# A nanobody against a plant B3 domain

The starting design is a 122-residue nanobody directed at a B3 domain-containing protein from Forsythieae. Every structure and binding effect described here comes from prediction, not from a laboratory test.

Target sequence: MDTDQGKNIVLLGDKPLAAEFHRQSFFKVLLCDANFEQVRIPSGFLLHAQVTEEPFGVRTLTGPSGHKWKVKLSIEGKNIYIKDGWQRFYRENSLKDYDFLVFRQCGNFNFDVQIFDKRGVEKTNR

Starting nanobody: QVQLQESGGGLVQPGGSLRLSCSASGSVFRIVMMGWYRQALGKQRELVANIEIDGDTNYIDSVKGRFTISRDNAKNMVYLQMNSLKPEDTAVYFCNAVKLLLGGRVGLDIYWGQGTQVTVSS

This is the structural model for those sequences.
């Protein structure tokens, strides 16, 4: 085990941890009043994200059915938000209060997104 | 099971300040989000502010710059500092917590306090 605290992950002898080699991810519980306009990428995710590009340009959210939504990131101070295109993703996936999402990195700032309702049942119809 | 207890409400003049507190007790492991909602007479309950486990905060536009949400993880407390209060802020304020369930089923349990009255009038 080890996911270290504030440094790279070196435990498990000489190999990166299995979770790190796969994909960095973050989790969001949605509230329309807080998240309909945009969603913030957590700073903890950014510390470990494997990015080779600035966060500019069009990015892709891939939903559970494989459908792709184009979004753009917005930088406000130290914070990075998924903003342009996010409202369309929200509406077209019928997101509701207390749905929760897992964003899995697909290189730079592109994400596969799993969607669950508050009972933990995956929503796969989009 | 999580129990939420609010305190700090009251009567205040416009321009005044109040600090709301909410304590969480019981099975507080894996509370991933806490927040404040308010409900004015005859209106639907609305989010005011929330704070996520990583410290990320969200505010509705009408309170930005006036209200500050914060938390004390060691005491399982969340606070709402309310400055520059306006009559429009008059409402019952409810503490809310969202607990992540793991194990046999994954999902969310959502808990509410009983509310504390805030009245802003001359």
């Amino acid at each position: 085990m080890d996911t270290d605290q504030g440094k790279n992950i070196v435990l498990l002898g000489d190999k990166p941890l299995a979770a790190e080699f796969h994909r960095q991810s973050f989790f969001k519980v949605l509230l329309c009043d807080a998240n309909f306009e945009q969603v913030r990428i957590p700073s903890g995710f950014l510390l470990h994200a494997q990015v080779t590009e600035e966060p500019f340009g069009v990015r892709t959210l891939t939903g559970p059915s494989g459908h792709k939504w184009k979004v753009k990131l917005s930088i406000e101070g130290k914070n990075i938000y998924i903003k342009d295109g996010w409202q369309r993703f929200y509406r077209e996936n019928s997101l509701k209060d207390y749905d929760f999402l897992v964003f899995r990195q697909c290189g730079n700032f592109n994400f596969d997104v799993q969607i669950f309702d508050k009972r933990g049942v995956e929503k796969t119809n989009r | 099971q999580v129990q939420l207890q609010e305190s700090g409400g009251g009567l205040v003049q416009p321009g005044g300040s109040l600090r709301l507190s909410c304590s969480a007790s019981g099975s507080v492991f894996r509370i991933v989000m806490m927040g404040w909602y308010r409900q004015a007479l005859g209106k639907q309950r609305e989010l005011v502010a929330n704070i996520e486990i990583d410290g990320d905060t969200n505010y509705i536009d009408s309170v930005k710059g006036r209200f500050t949400i914060s938390r004390d993880n060691a005491k399982n407390m969340v606070y709402l500092q309310m400055n520059s209060l306006k009559p429009e802020d008059t409402a019952v304020y409810f503490c809310n917590a969202v607990k992540l369930l793991l194990g046999g089923r994954v999902g969310l349990d959502i808990y509410w306090g009983q509310g504390t009255q805030v009245t802003v009038s001359s």

Residues are numbered sequentially along each chain, not by an antibody scheme.

The nanobody's CDR3 lies across the target's strands. Its V98 and I110 pack on target Y98, L100 on target F27, and V106 on target F100. L108 touches target V29, Y98, F100 and K118, while backbone hydrogen bonds join V106 to target G120 and L108 to target K118. In CDR2, E52, D54 and D56 form salt bridges with target K28 and R40. M33 of CDR1 and framework L47 meet target L31, and framework Y37 hydrogen-bonds to target Y98.

Each candidate carries two nanobody mutations and is compared with the parent, the best design up to that point.

## 1. N58Q/G104P

N58 in CDR2 packs on target A34, while G104 in CDR3 has no steady contact. With both mutations, the parent is predicted to be outperformed as a binder, and the candidate takes its place.

Q58 still meets A34, and P104 makes no lasting contact. Neighbouring R105 now packs on target G120 and V121, while the Y37 hydrogen bond and the L47 contact with target L31 disappear. Proline restricts the backbone and may steady the loop, though its effect cannot be separated from that of Q58.

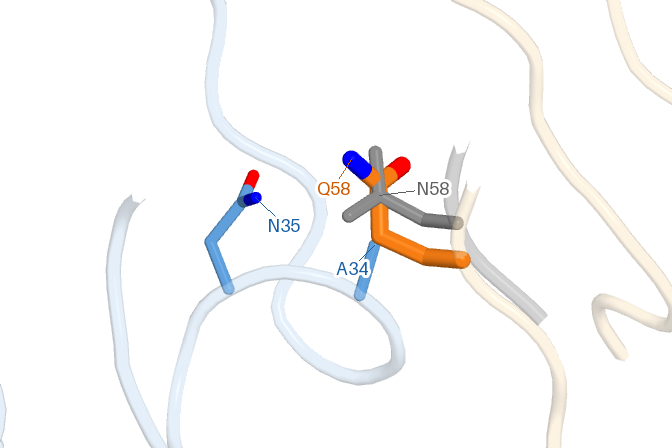
N58Q beside target A34 and N35, with the old side chain gray, the new one orange and target residues blue. Only one of the repeated predictions is pictured each time, with dashes for its possible hydrogen bonds; the text goes by what most predictions agree on, which may be fewer bonds.

## 2. F29S/V106M

F29 in CDR1 has no regular partner on the target; V106 packs on target F100 and bonds to the G120 backbone. The short version: likely no change in predicted binding, so the parent stays.

M106 keeps both interactions, and S29 remains out of contact. Y37 and L47 recover their lost contacts and N50 reaches target L31, without net benefit. Methionine seems an adequate hydrophobic substitute for valine here.

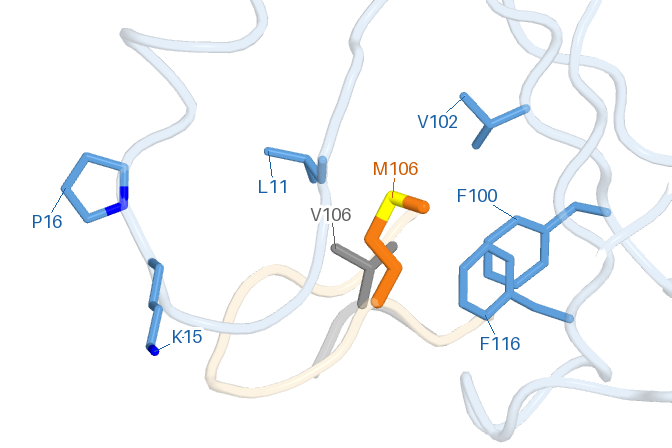
V106M among target residues including L11, F100, V102 and F116.

## 3. G103Y/V106M

G103 in CDR3 does not steadily touch the target, and V106 rests on target F100. This variant shows essentially unchanged binding in the model and is not kept.

M106 again preserves valine's interactions, while Y103 finds no partner. The same Y37, L47 and N50 contacts appear, and R105 loses target V121. Extra bulk at these two positions apparently adds little.

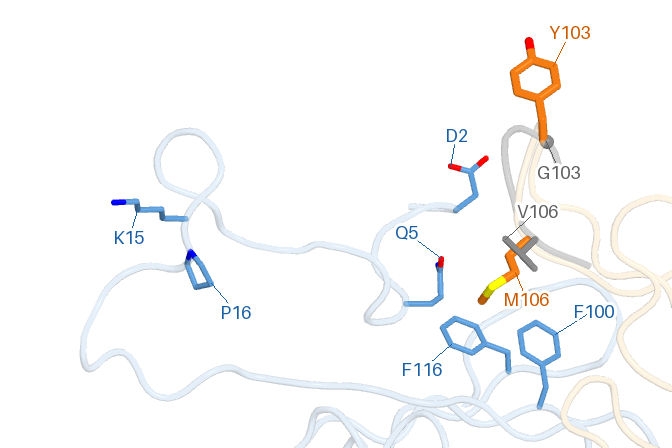
V106M and G103Y with target residues including K15, P16, F100 and F116.

## 4. V32N/G107H

V32 in CDR1 packs on target F27, and G107 in CDR3 only grazes target K118, R119 and G120. The variant is predicted to bind better and becomes the parent.

N32 retains the F27 contact, and H107 packs on R119. Elsewhere, N50 meets target L31 and L100 settles against F27. A histidine ring offers arginine a flat surface that glycine lacks, a plausible source of the gain, although N32 may contribute.

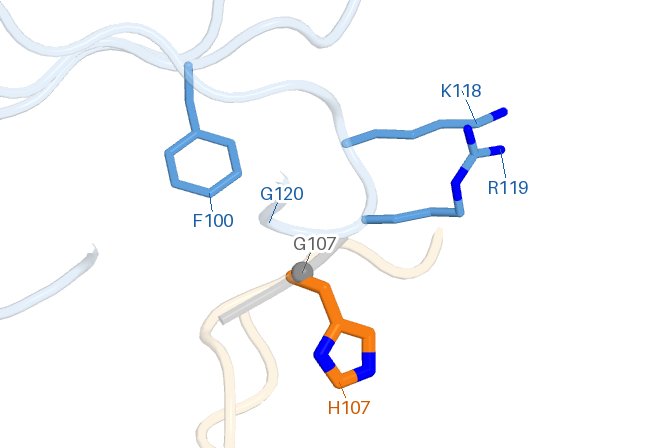
G107H near target F100, K118, R119 and G120.

## 5. K99Q/G103Y

Neither K99 nor G103, both in CDR3, has a stable target contact. When binding is computed, the result is a gain over the parent, and both mutations are carried forward.

Neither new residue engages the target, so contacts do not explain the improvement. Removing a positive charge might help near this basic surface, but Y103, earlier part of a neutral pair, cannot be ruled out.

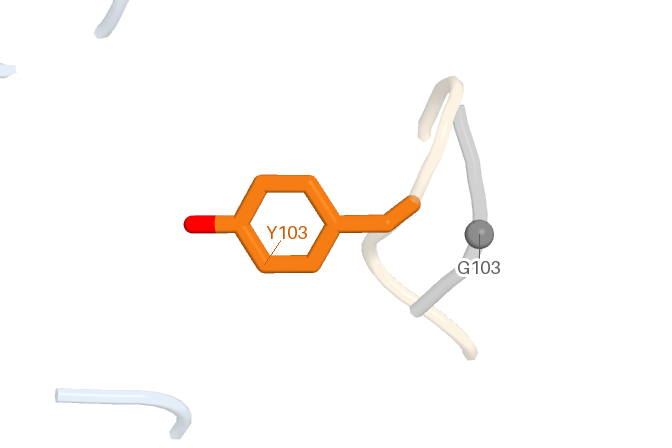
G103Y, with no target residue close enough to be drawn.

## 6. N96M/L108W

N96, at the base of CDR3, brushes target Y98. L108 sits among target V29, Y98, F100 and K118. With these mutations, the parent is expected to remain the better binder by far.

The model cannot place the candidate confidently. Tryptophan may be too large for the space leucine fills, and methionine at 96 may add its own penalty.

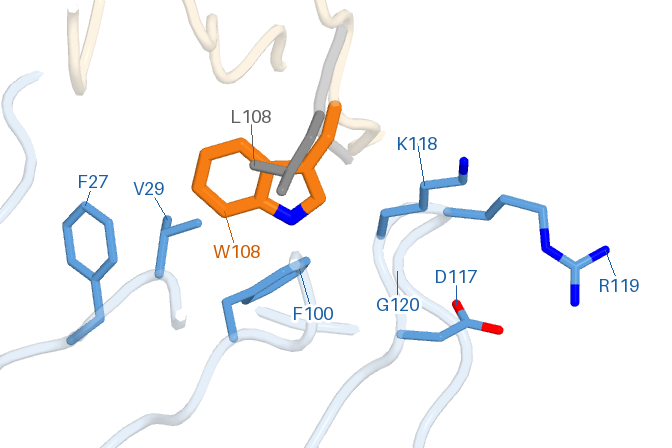
L108W laid onto the parent's pose, near target F27, V29, F100 and K118.

## 7. D54Q/L108E

D54 forms a salt bridge with target R40, and L108 occupies the hydrophobic patch. In short, the prediction is much worse binding, and the candidate is set aside.

No reliable pose emerges. Glutamine removes a charge partner for R40, while glutamate would put a charge against largely nonpolar side chains. Either could be costly.

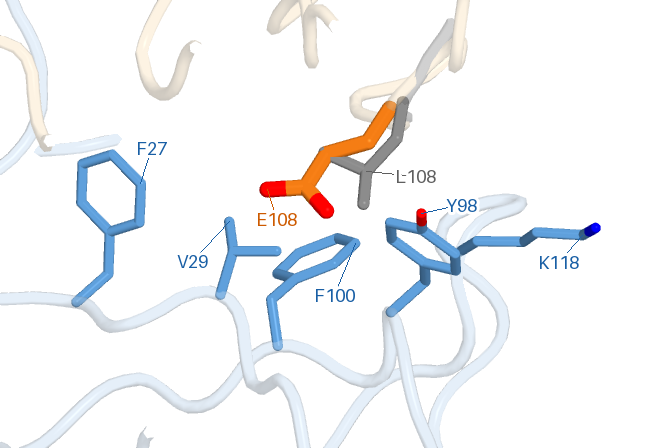
L108E laid onto the parent's pose, near target F27, V29, Y98, F100 and K118.

## 8. Q58I/R105Q

Q58 packs on target A34, and R105 in this parent hydrogen-bonds to the backbone of target R119. The variant shows far poorer predicted binding and is dropped.

I58 still touches A34, and Q105 still bonds to R119. The contacts therefore leave this large loss unexplained.

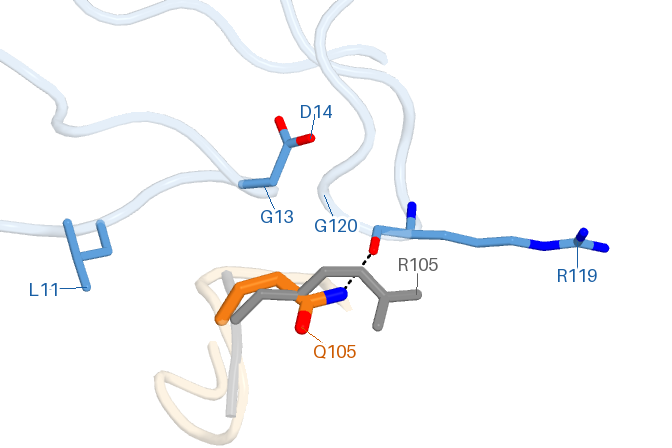
R105Q near target L11, G13, D14, R119 and G120.

## 9. P104G/H107G

These mutations restore two original glycines. P104 has no steady contact, whereas H107 lies against target R119. The variant probably binds far worse, according to the model, so the parent stands.

G107 only skims the target, and L100 replaces V106 against target F100. Lost packing and a more flexible loop are likely causes. The result supports the proline and histidine as a pair without ranking them.

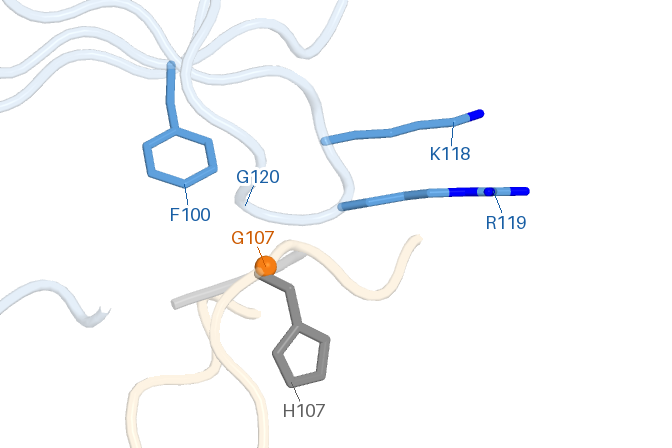
H107G near target F100, K118, R119 and G120.

## 10. N96I/L102H

N96 lightly touches target Y98, as CDR3 residue L102 does target L11. The computed result is a loss in binding relative to the parent, which is retained.

The nanobody adopts a different pose, with neither new residue in steady contact. The old residues may support the loop's shape more than their faint contacts suggest.

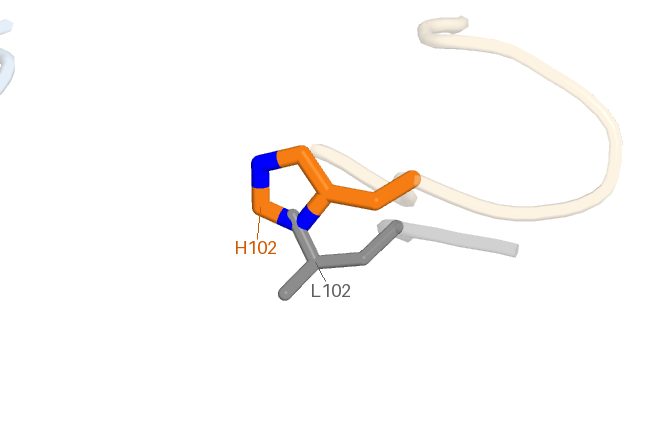
L102H with the parent laid onto the new pose and no target residue close enough to be drawn.

## 11. N96G/L108V

N96 is at the fringe of target Y98, while L108 packs against that ring and target V29, F100 and K118. After these mutations, the parent is predicted to be much the stronger binder, and it stays.

V108 keeps F100 and K118, including the backbone bond, but loses V29 and Y98. G96 has no steady contact, N50 leaves target L31, and D56 loses its bridge to target K28. Valine appears too short to span the patch, though glycine may share responsibility.

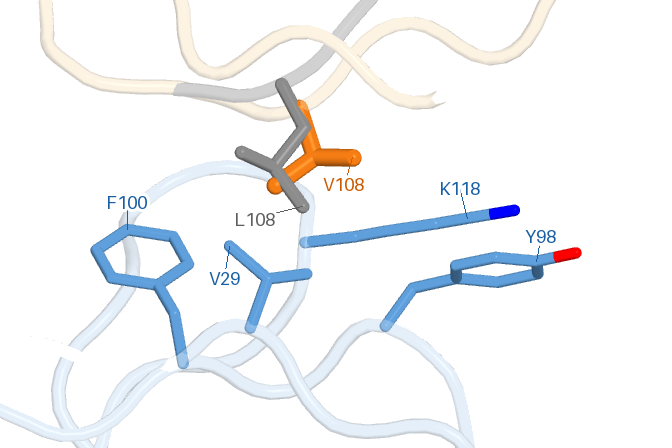
L108V with target V29, Y98, F100 and K118.

## 12. L100Y/L108G

L100 packs on target F27, and L108 covers the adjoining hydrophobic surface. The forecast, briefly, is far weaker binding, so neither mutation is kept.

The candidate has no dependable pose. Glycine removes all of leucine's side-chain packing, and the larger tyrosine may fit poorly beside F27.

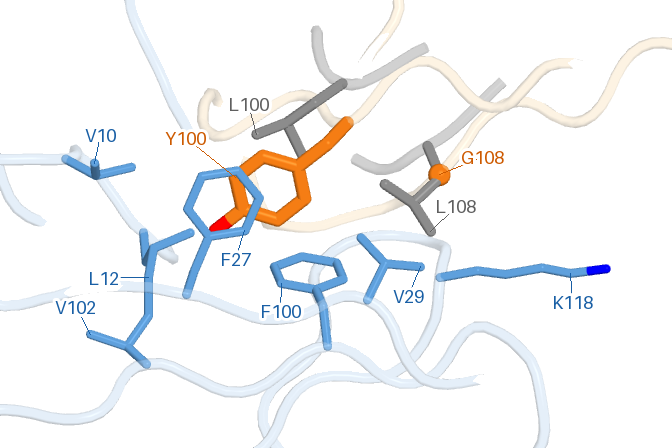
L108G and L100Y laid onto the parent's pose, near target residues including F27, V29, F100 and K118.

## 13. I53L/N96M

I53 in CDR2 makes no consistent target contact, and N96 just reaches target Y98. This variant shows much poorer modelled binding and is discarded.

The pose is different: M96 grazes target F100, and L53 stays out of contact. Since even L108 is unchanged, the loss may reflect a disturbance within the nanobody's own loops.

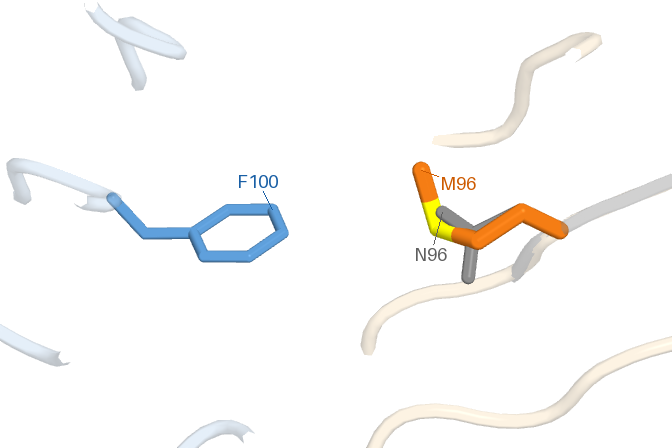
N96M near target F100, with the parent laid onto the new pose.

## 14. Q58R/V106P

Q58 rests on target A34, and V106 in this parent packs on target L12 and F100. The variant is expected to bind far worse, and the parent remains.

R58 adds a hydrogen bond to the A34 backbone, but the pose shifts, P106 keeps only F100, and D56 loses target K28. Proline may distort this stretch of CDR3, or arginine may upset the nearby salt bridges.

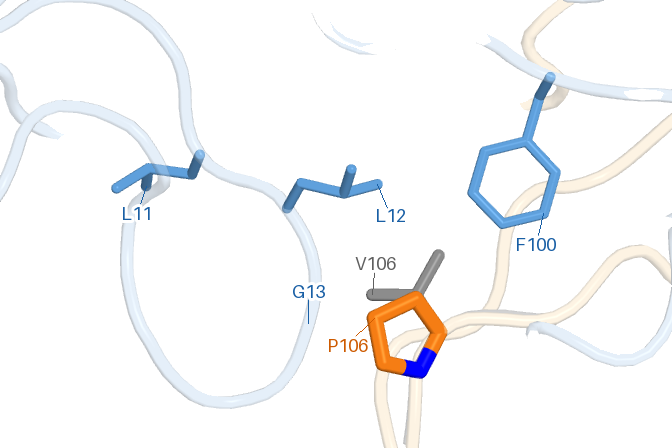
V106P near target L11, L12, G13 and F100.

## 15. D54N/L102Y

D54 pairs with target R40, and L102 glances off target L11. Predicted binding for this candidate falls below that of the parent, which is kept.

In a different pose, Y102 hydrogen-bonds to target R104, while N54 lies loosely by target G44 and F45. Asparagine has aspartate's shape without its charge, so the lost salt bridge is a plausible cause, though Y102 may also encourage the move.

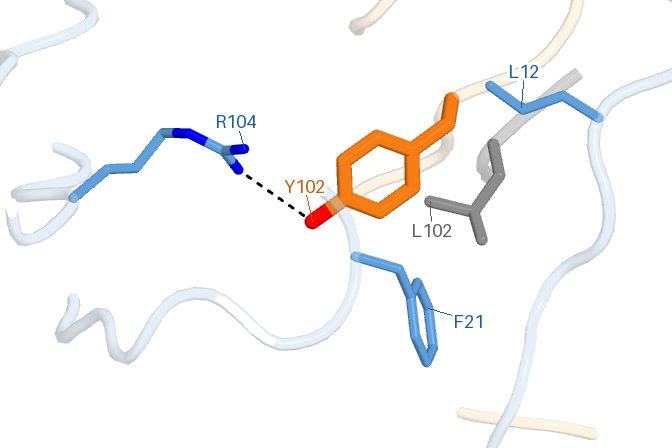
L102Y near target L12, F21 and R104, with the parent laid onto the new pose.

## The final design

Candidate 5 is the best overall, carrying V32N/N58Q/K99Q/G103Y/G104P/G107H. It is predicted to bind far better than the start, with moderate confidence in its interface.

Final nanobody: QVQLQESGGGLVQPGGSLRLSCSASGSVFRINMMGWYRQALGKQRELVANIEIDGDTQYIDSVKGRFTISRDNAKNMVYLQMNSLKPEDTAVYFCNAVQLLLYPRVHLDIYWGQGTQVTVSS

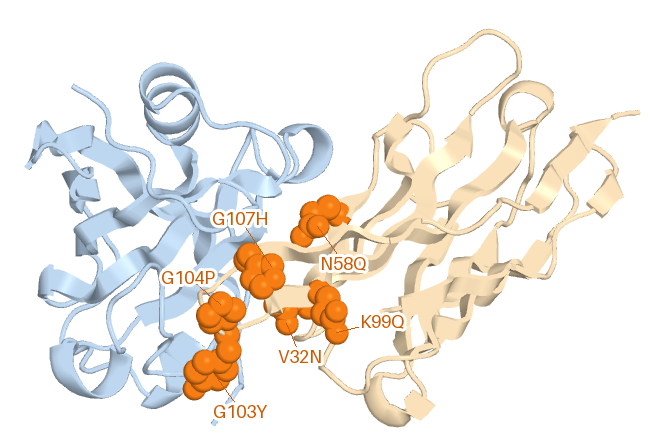
The final complex, with the target pale blue, the nanobody pale orange and side chains that differ from the start as orange spheres.

## What this target wants

The predictions favor medium-sized hydrophobic side chains over the target's F27, V29, Y98 and F100. Nanobody L108 is central, supported by M33, V98, L100, I110 and V106, where methionine also seems tolerated. Every candidate with a larger, smaller or charged residue at 108 fares far worse, though each carries a second mutation.

Along the target's K118–G120 loop, they favor backbone hydrogen bonds from R105 and L108, histidine at 107 against target R119, and proline at 104. Opposite target K28 and R40 they favor the acidic E52, D54 and D56, with glutamine at 58 beside target A34.

They disfavor restoring both glycines at 104 and 107, and pairs that neutralize D54, put proline at 106, or replace N96 or L102. Because all mutations come in pairs, these preferences for individual residues remain inferences.